The difficulty with this site is that it is greasy and charged at once. The target is a DNA binding domain protein of the excisionase family, from Promicromonosporaceae. Its exposed helices offer a nonpolar strip (M109, M113, A115, L116, L119, L123), with L125 in the loop beyond. Around that strip sit acids (E105, E122, E127) and bases (R102, R106, R118), and off to one side is a small loop, G67-V68-S69, with H72 close by. A binder has to cover the grease without burying a charge in the wrong place.

Target: MSDVLERDAATLHRAIRHGNPLENVQLHQSTIQYLAGVLDARLLGGVAQHDEHAEEVAPTKAAELLGVSRPHVRRLMDEGTLPFRMVGTHHRIPLEAVTALREAERASMADGMAALSRLQDELGLSE

The starting binder is a 65-residue minibinder whose two helices both lie on this surface.

Starting binder: SRKMSEKERELRAELIELIEEWEKKKETLVSNGLGSEESREYYEDVINFLSRARRIDERLLRRFQ

Computed backbone of the complex, before any changes:
């Protein structure tokens, strides 16, 4: 198993060093299946590869994680703030997009606290 | 008691704007129901921010009675 990975990694690195836009390479079937999965996920906007690819959540879970209402999540999707893809009639939202929005809110909190400290100092009210 | 200087009025206006902005954040969080630990933690941070900001305004106003 590790011998297959090592061999195929070496084959791919040689192809990269050739620098051609198209290369013919021979890979073990298990490596081909893995790479096809990675490309499928990228082409389908993040169809989850179980343990190695972006997790997706439904709007209800996104609302819970963001601490907002489901209609608010819908607005965020409609305005383009939250990316999503459709699986039938269901929305799938990348967890990393939800996490990034939460991190931006945390950064906004830090900026607010810094502004408060500056105002307190400039007013001569530091204790 | 002395009057608030122009600079002090400008700084207070900034403080009031911050308070108003964060009051809106609080109202949004309450309307959403605080269902997760993450949303409750964020709510607590917002409440702490507002408490601190209001104390600063109270201390400022005490200077001028």
């Amino acid at each position: 198993m590790s011998d297959v990975l090592e061999r195929d990694a070496a084959t791919l690195h040689r192809a990269i060093r050739h620098g051609n836009p198209l290369e013919n390479v021979q890979l073990h079937q298990s490596t081909i299946q893995y790479l096809a999965g990675v490309l499928d996920a990228r082409l389908l906007g993040g169809v989850a590869q179980h343990d190695e690819h972006a997790e997706e959540v439904a709007p209800t879970k996104a609302a819970e994680l963001l601490g907002v209402s489901r209609p608010h999540v819908r607005r965020l999707m409609d305005e383009g703030t939250l990316p999503f893809r459709m699986v039938g009639t269901h929305h799938r939202i990348p967890l990393e997009a939800v996490t990034a929005l939460r991190e931006a809110e945390r950064a906004s909190m830090a900026d607010g606290m810094a502004a408060l400290s500056r105002l307190q100092d400039e007013l001569g009210l530091s204790e | 008691s002395r009057k608030m200087s122009e600079k002090e009025r400008e700084l207070r206006a900034e403080l009031i704007e911050l308070i108003e902005e964060w009051e809106k954040k609080k109202e949004t969080l309450v309307s959403n129901g605080l269902g997760s630990e993450e949303s409750r933690e964020y709510y607590e941070d917002v409440i702490n921010f507002l408490s601190r900001a209001r104390r600063i305004d109270e201390r400022l106003l005490r200077r001028f009675q």

All structures here are models, and whether each variant gained, lost or kept affinity was also computed, not measured at the bench. Each variant was built on the best sequence so far, called the parent sequence.

The first variant was E14G + L15M + I56A. In the parent sequence, E14 made a salt bridge with target R118 and touched L119, L15 also sat on L119, and I56 covered L116 and Q120. The variant is predicted to bind much more weakly, and the parent sequence stayed. The model gave no reliable placement, so there are no new contacts to read. Glycine removes a charge and alanine removes bulk, and either could plausibly hurt.

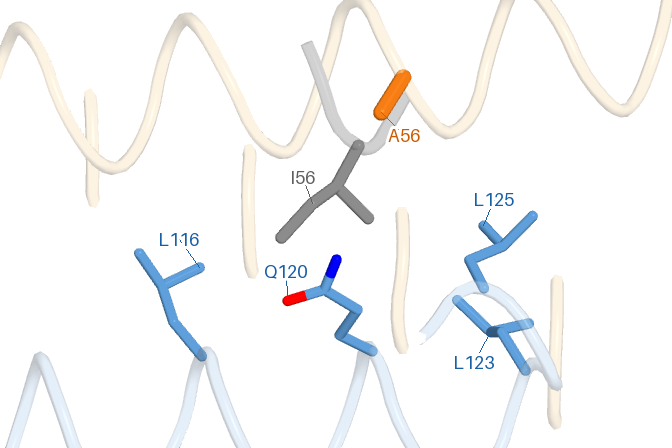
I56A laid onto the earlier design's pose, with the old side chain in gray, the new one in orange and target residues L116, Q120, L123 and L125 in blue. Here and below, any dashes link polar atoms that lie close in one sampled model; the discussion ignores those that don't recur across predictions.

Next came E8D + L11F + A53R. E8 rested on target L123, L11 nestled among L119, E122 and L123, and A53 sat against L116. This variant is predicted to bind far worse, so it was dropped. Again the binder could not be placed with confidence. One possible reason is that A53R puts a large, charged side chain where a small one had faced a leucine.

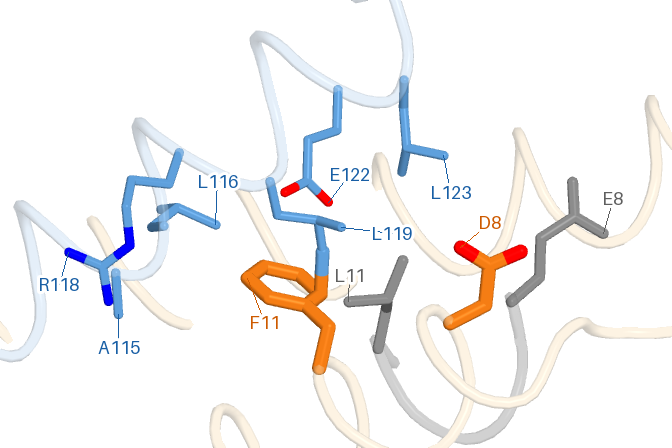
L11F and E8D near target residues A115, L116, R118, L119, E122 and L123.

L11I + E41L + R52H + A53V was gentler. L11 and A53 had the contacts just described, E41 had no steady partner, and R52 touched L116 and hydrogen-bonded to S117. The combination is predicted to destabilize the complex, and the parent sequence was kept. I11 lost E122, H52 kept S117 but swapped L116 for M113, V53 stayed on L116, and L41 only grazed R106. Elsewhere, E14 lost both R118 and L119, and L15 lost L119. Those losses may matter more than any single swap.

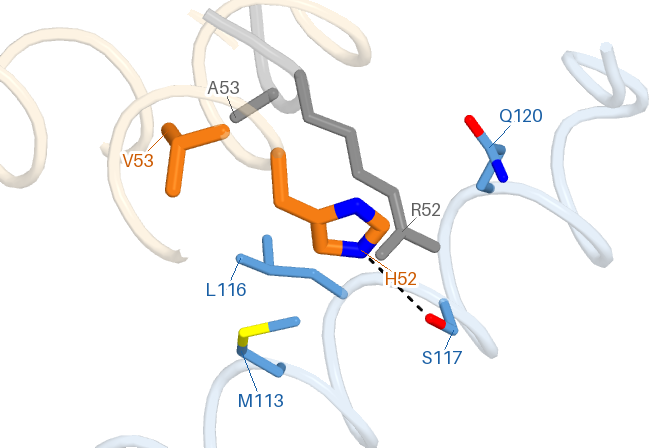
R52H and A53V near target residues M113, L116, S117 and Q120.

W22S + A53R + R59V followed. W22 lay on target S108 and M109, A53 on L116, and R59 reached L125, hydrogen-bonding to its backbone, and paired with E127. The variant is expected to have greatly reduced affinity and was not carried forward. No trustworthy pose came back. Serine is much smaller than tryptophan, and valine cannot pair with E127, so both are suspects.

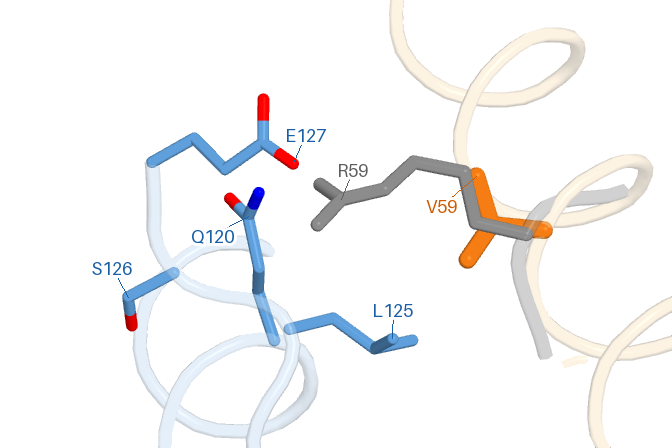
R59V laid onto the earlier design's pose, near target residues Q120, L125, S126 and E127.

In L11W + S36K + R52V, L11 and R52 started with the contacts already given, while S36 only brushed target E64. It is predicted to bind much worse than the parent sequence, which stayed in place. With no dependable pose, the contacts cannot explain why. Valine's inability to replace arginine's hydrogen bond to S117 is one candidate.

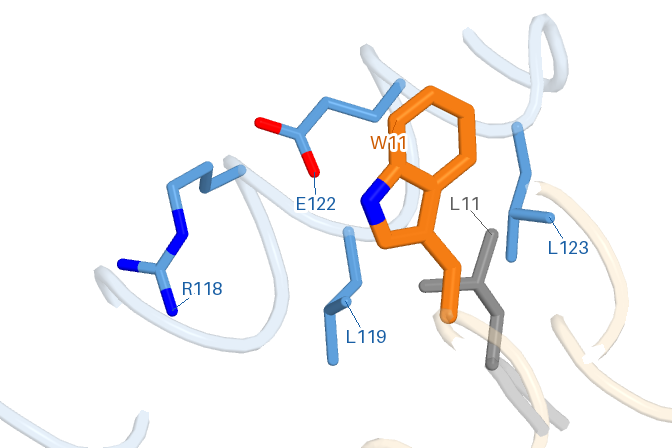
L11W near target residues R118, L119, E122 and L123.

S36T + E38V + S39G worked near the G67 loop. S36 brushed E64, E38 lay against R102, and S39 lightly met G67. This variant is predicted to bind better and became the new parent sequence. V38 now made light contact with E64, L65, L66, G67 and R102, T36 reached both E64 and G67, and G39 still met G67. W22 let go of S108. A neutral, nonpolar valine probably suits L65 and L66 better than an acid does, though the three changes were never separated.

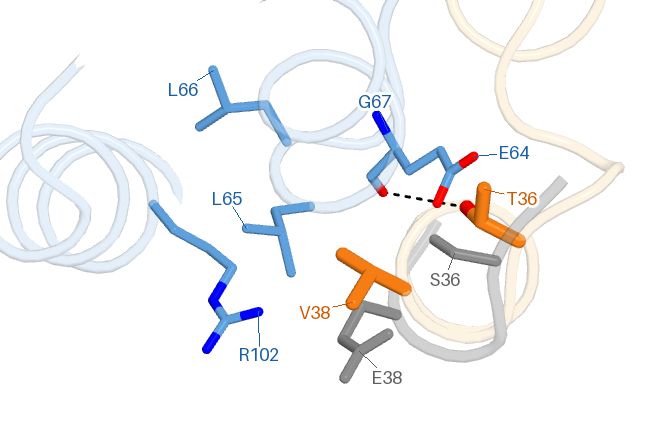
E38V and S36T near target residues E64, L65, L66, G67 and R102.

L11E + R63Y was built on that sequence. L11 still sat among L119, E122 and L123, and R63 touched L125 while hydrogen-bonding to the backbone of L123 and G124. The pair is predicted to bind much more weakly, so the parent sequence held. E11 kept L119 but sat near E122, a like charge. Y63 kept L125 but lost both hydrogen bonds, and E14 lost R118 and L119. Repulsion at E122 is a likely contributor.

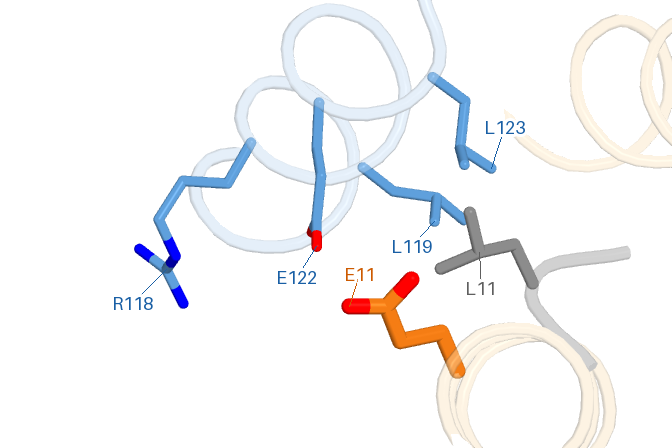
L11E near target residues R118, L119, E122 and L123.

With T28F + R59Q, T28 had no steady target contact, and R59 touched L125 and hydrogen-bonded to its backbone. The variant is predicted to stabilize the complex by a large margin, and it became the parent sequence. F28 settled on V68 and H72, Q59 kept L125 without the hydrogen bond, and L18 gained L116. The new aromatic contact is the likeliest source of the gain, although R59Q came along with it.

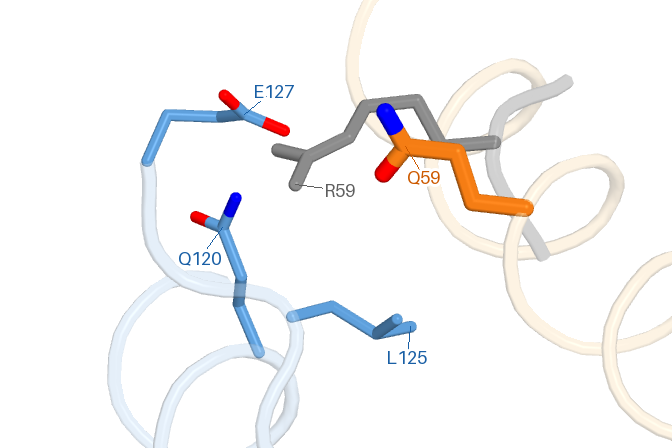
R59Q near target residues Q120, L125 and E127.

W22F + E37P + D45V + Q65A came next. W22 now covered M109, G112 and M113, D45 grazed M109 and M113, and E37 and Q65 touched nothing steadily. The variant is predicted to bind about as well as the parent sequence, which was retained. F22 gave up M113, while V45 settled on M109, and K25 gained a hydrogen bond to S108. Small losses and gains may have cancelled out.

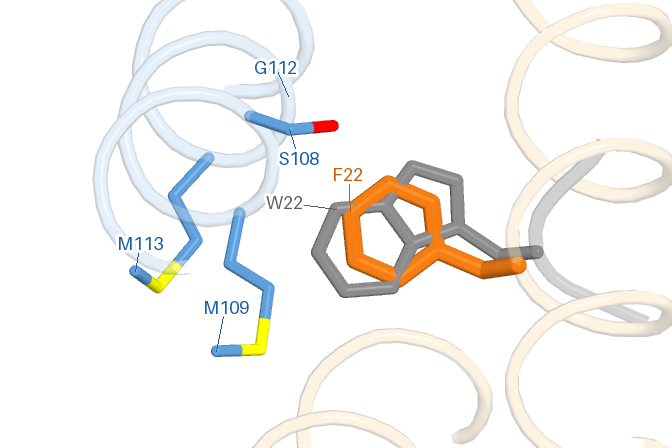
W22F near target residues S108, M109, G112 and M113.

W22F returned in W22F + T36S + I56M. W22 had the same three partners, T36 touched E64, and I56 covered L116 and Q120. This one is predicted to bind more weakly and was set aside. F22 again lost M113, and S36 made only light contacts. M56, however, reached L119 and L125 as well as its old partners. The contacts don't settle why the sum was negative.

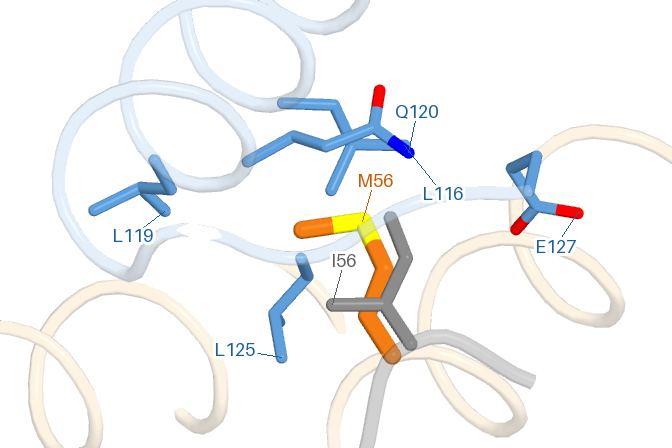
I56M near target residues L116, L119, Q120, L125 and E127.

K25R + L29H tested the far end of the first helix. K25 held a salt bridge with E105, and L29 only skimmed G67. Affinity is expected to be essentially unchanged, so the parent sequence stayed. R25 kept the salt bridge and added a hydrogen bond to S108, and H29 lightly touched G67 and E105. Keeping the positive charge opposite E105 probably explains the tolerance.

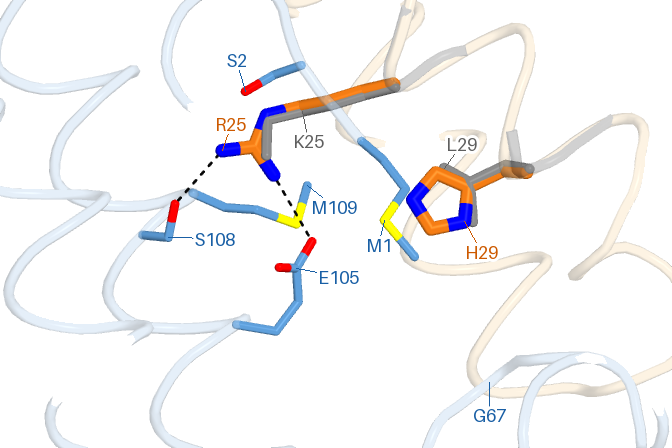
K25R and L29H, with the old binder laid onto the new pose, near target residues M1, S2, G67, E105, S108 and M109.

S31A + N32Q + D45E + I56M drew on several regions. S31 had no steady contact, N32 hydrogen-bonded to S69 through both side chain and backbone, D45 grazed M109 and M113, and I56 covered L116 and Q120. The variant is predicted to bind more tightly and became the parent sequence. Q32 kept a side-chain hydrogen bond to S69, E45 sat more firmly on M109, and M56 again added L119 and L125, while Q59 lost L125. Methionine's longer nonpolar side chain may help, but I56M also appeared in a weaker variant.

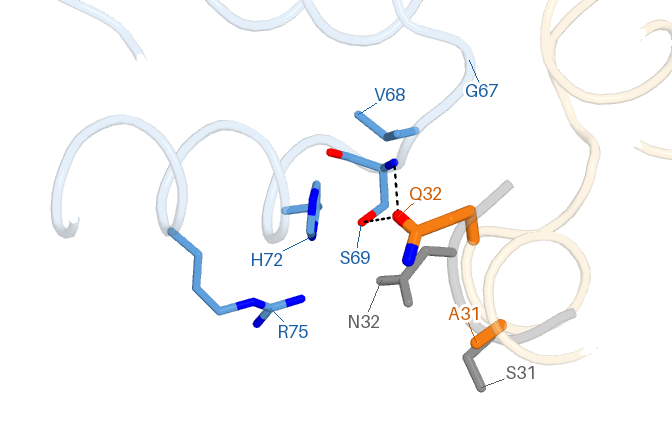
N32Q and S31A near target residues G67, V68, S69, H72 and R75.

F28Y + R55M changed one contact on each helix. F28 lay on V68 and H72, and R55 made a salt bridge with E127. The variant is predicted to bind worse, and the parent sequence stayed. Y28 kept both partners and even gained a hydrogen bond to H72, whereas M55 touched nothing steadily. The lost salt bridge is therefore the more likely cause.

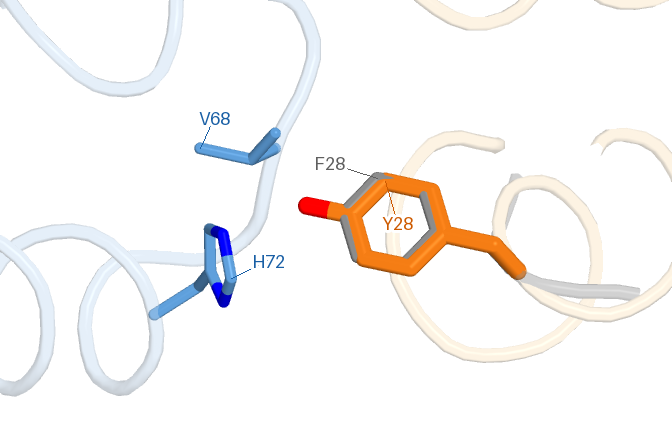
F28Y near target residues V68 and H72.

In E8M + E45Y, E8 skimmed L123 and E45 sat on M109. The prediction shows no real change in affinity, so the parent sequence remained. M8 gripped L123 more steadily, Y45 covered M109 and M113, and E41 gained a salt bridge with R106. W22 lost M113, which may have offset those gains.

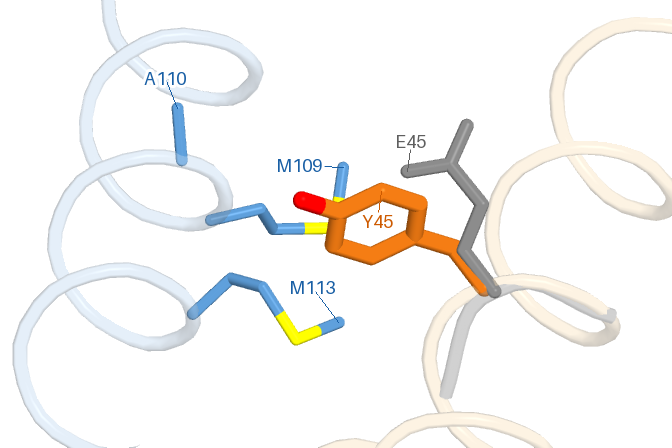
E45Y near target residues M109, A110 and M113.

L18Q + F28N + E45M + R52H altered four contact residues. L18 covered A115 and L116, F28 sat on V68 and H72, E45 on M109, and R52 touched L116 while hydrogen-bonding to S117 and Q120. It is predicted to destabilize the complex severely and was rejected. Q18 made only light contacts, N28 made none that lasted, and H52 lost S117, though M45 added M113. Polar side chains in place of L18 and F28 probably cost nonpolar contact.

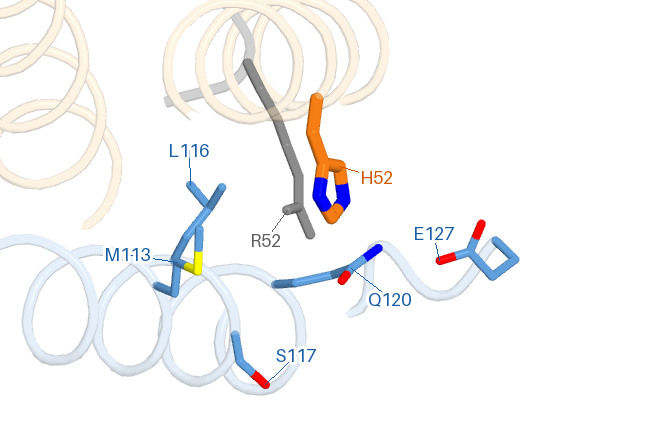
R52H near target residues M113, L116, S117, Q120 and E127.

F28H + Q32K stayed near the loop, where F28 held V68 and H72 and Q32 hydrogen-bonded to S69. The pair is predicted to bind far more weakly, so it went no further. H28 lost its steady contacts. K32 moved onto V68 and H72, with only its backbone bonding to S69, and W22 lost M113. Lysine's contacts evidently did not make up for the lost phenylalanine in the prediction.

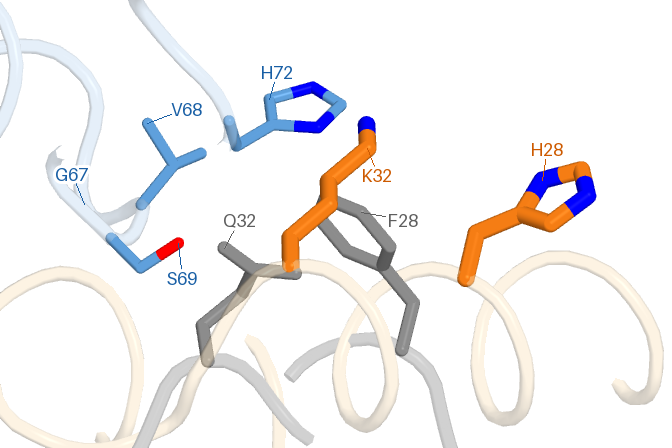
Q32K and F28H near target residues G67, V68, S69 and H72.

Q32K came back in E8Q + K25V + Q32K + R52E. E8 skimmed L123, K25 paired with E105, Q32 bonded to S69, and R52 held L116, S117 and Q120. Affinity is expected to be greatly reduced, and the parent sequence was kept. Q8 settled on L123, but V25 lost E105, K32 touched only H72, and E52 kept only L116. F28 also lost V68. Losing the positive charge opposite E105 is one plausible reason among several.

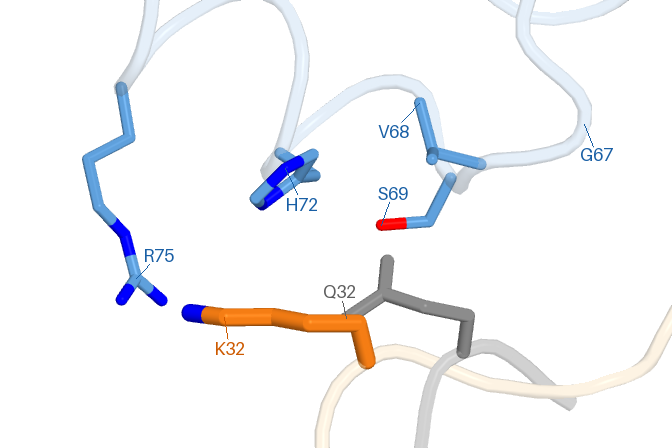
Q32K near target residues G67, V68, S69, H72 and R75.

The best sequence overall is therefore the S31A + N32Q + D45E + I56M variant, which also carries S36T, E38V, S39G, T28F and R59Q. It is predicted to bind much better than the starting binder.

Final binder: SRKMSEKERELRAELIELIEEWEKKKEFLVAQGLGTEVGREYYEEVINFLSRARRMDEQLLRRFQ

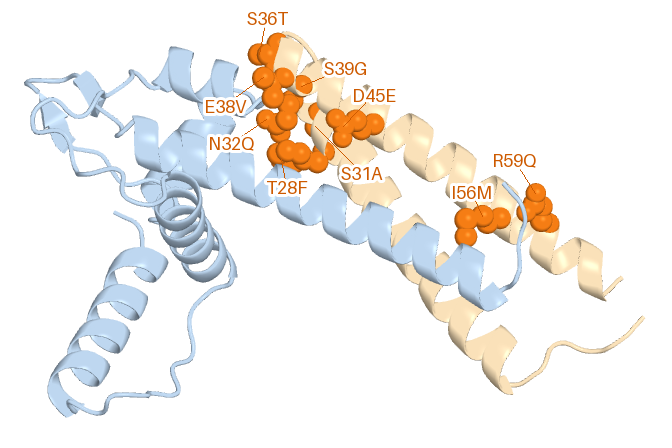
The whole final complex, target in pale blue and binder in pale orange, with the side chains that differ from the start shown as orange spheres.

What does this target want from a binder? The predictions favor a nonpolar core on the first helix, with L11, L15 and L18 facing A115, L116 and L119. Every replacement tried at L11 sat in a weaker variant, always with other changes. On the second helix, F49 covers G112, M113 and L116, and A53 is best kept small, since valine and arginine there both appeared only in weaker variants. Position 56 favors a nonpolar side chain with some length, though methionine's own effect is unsettled. Position 28 favors phenylalanine beside V68 and H72: asparagine and histidine lost that contact, while tyrosine kept it. Position 32 favors a polar side chain that can bond to S69, and lysine did poorly twice, in company. At the rim, the predictions favor a positive charge at 25 for E105, arginine at 55 for E127, arginine at 52 for S117 and Q120, and E14 for R118. Position 45 is forgiving. Above all, avoid an acid near E122, polar groups in place of the nonpolar core, and giving up rim salt bridges without a replacement.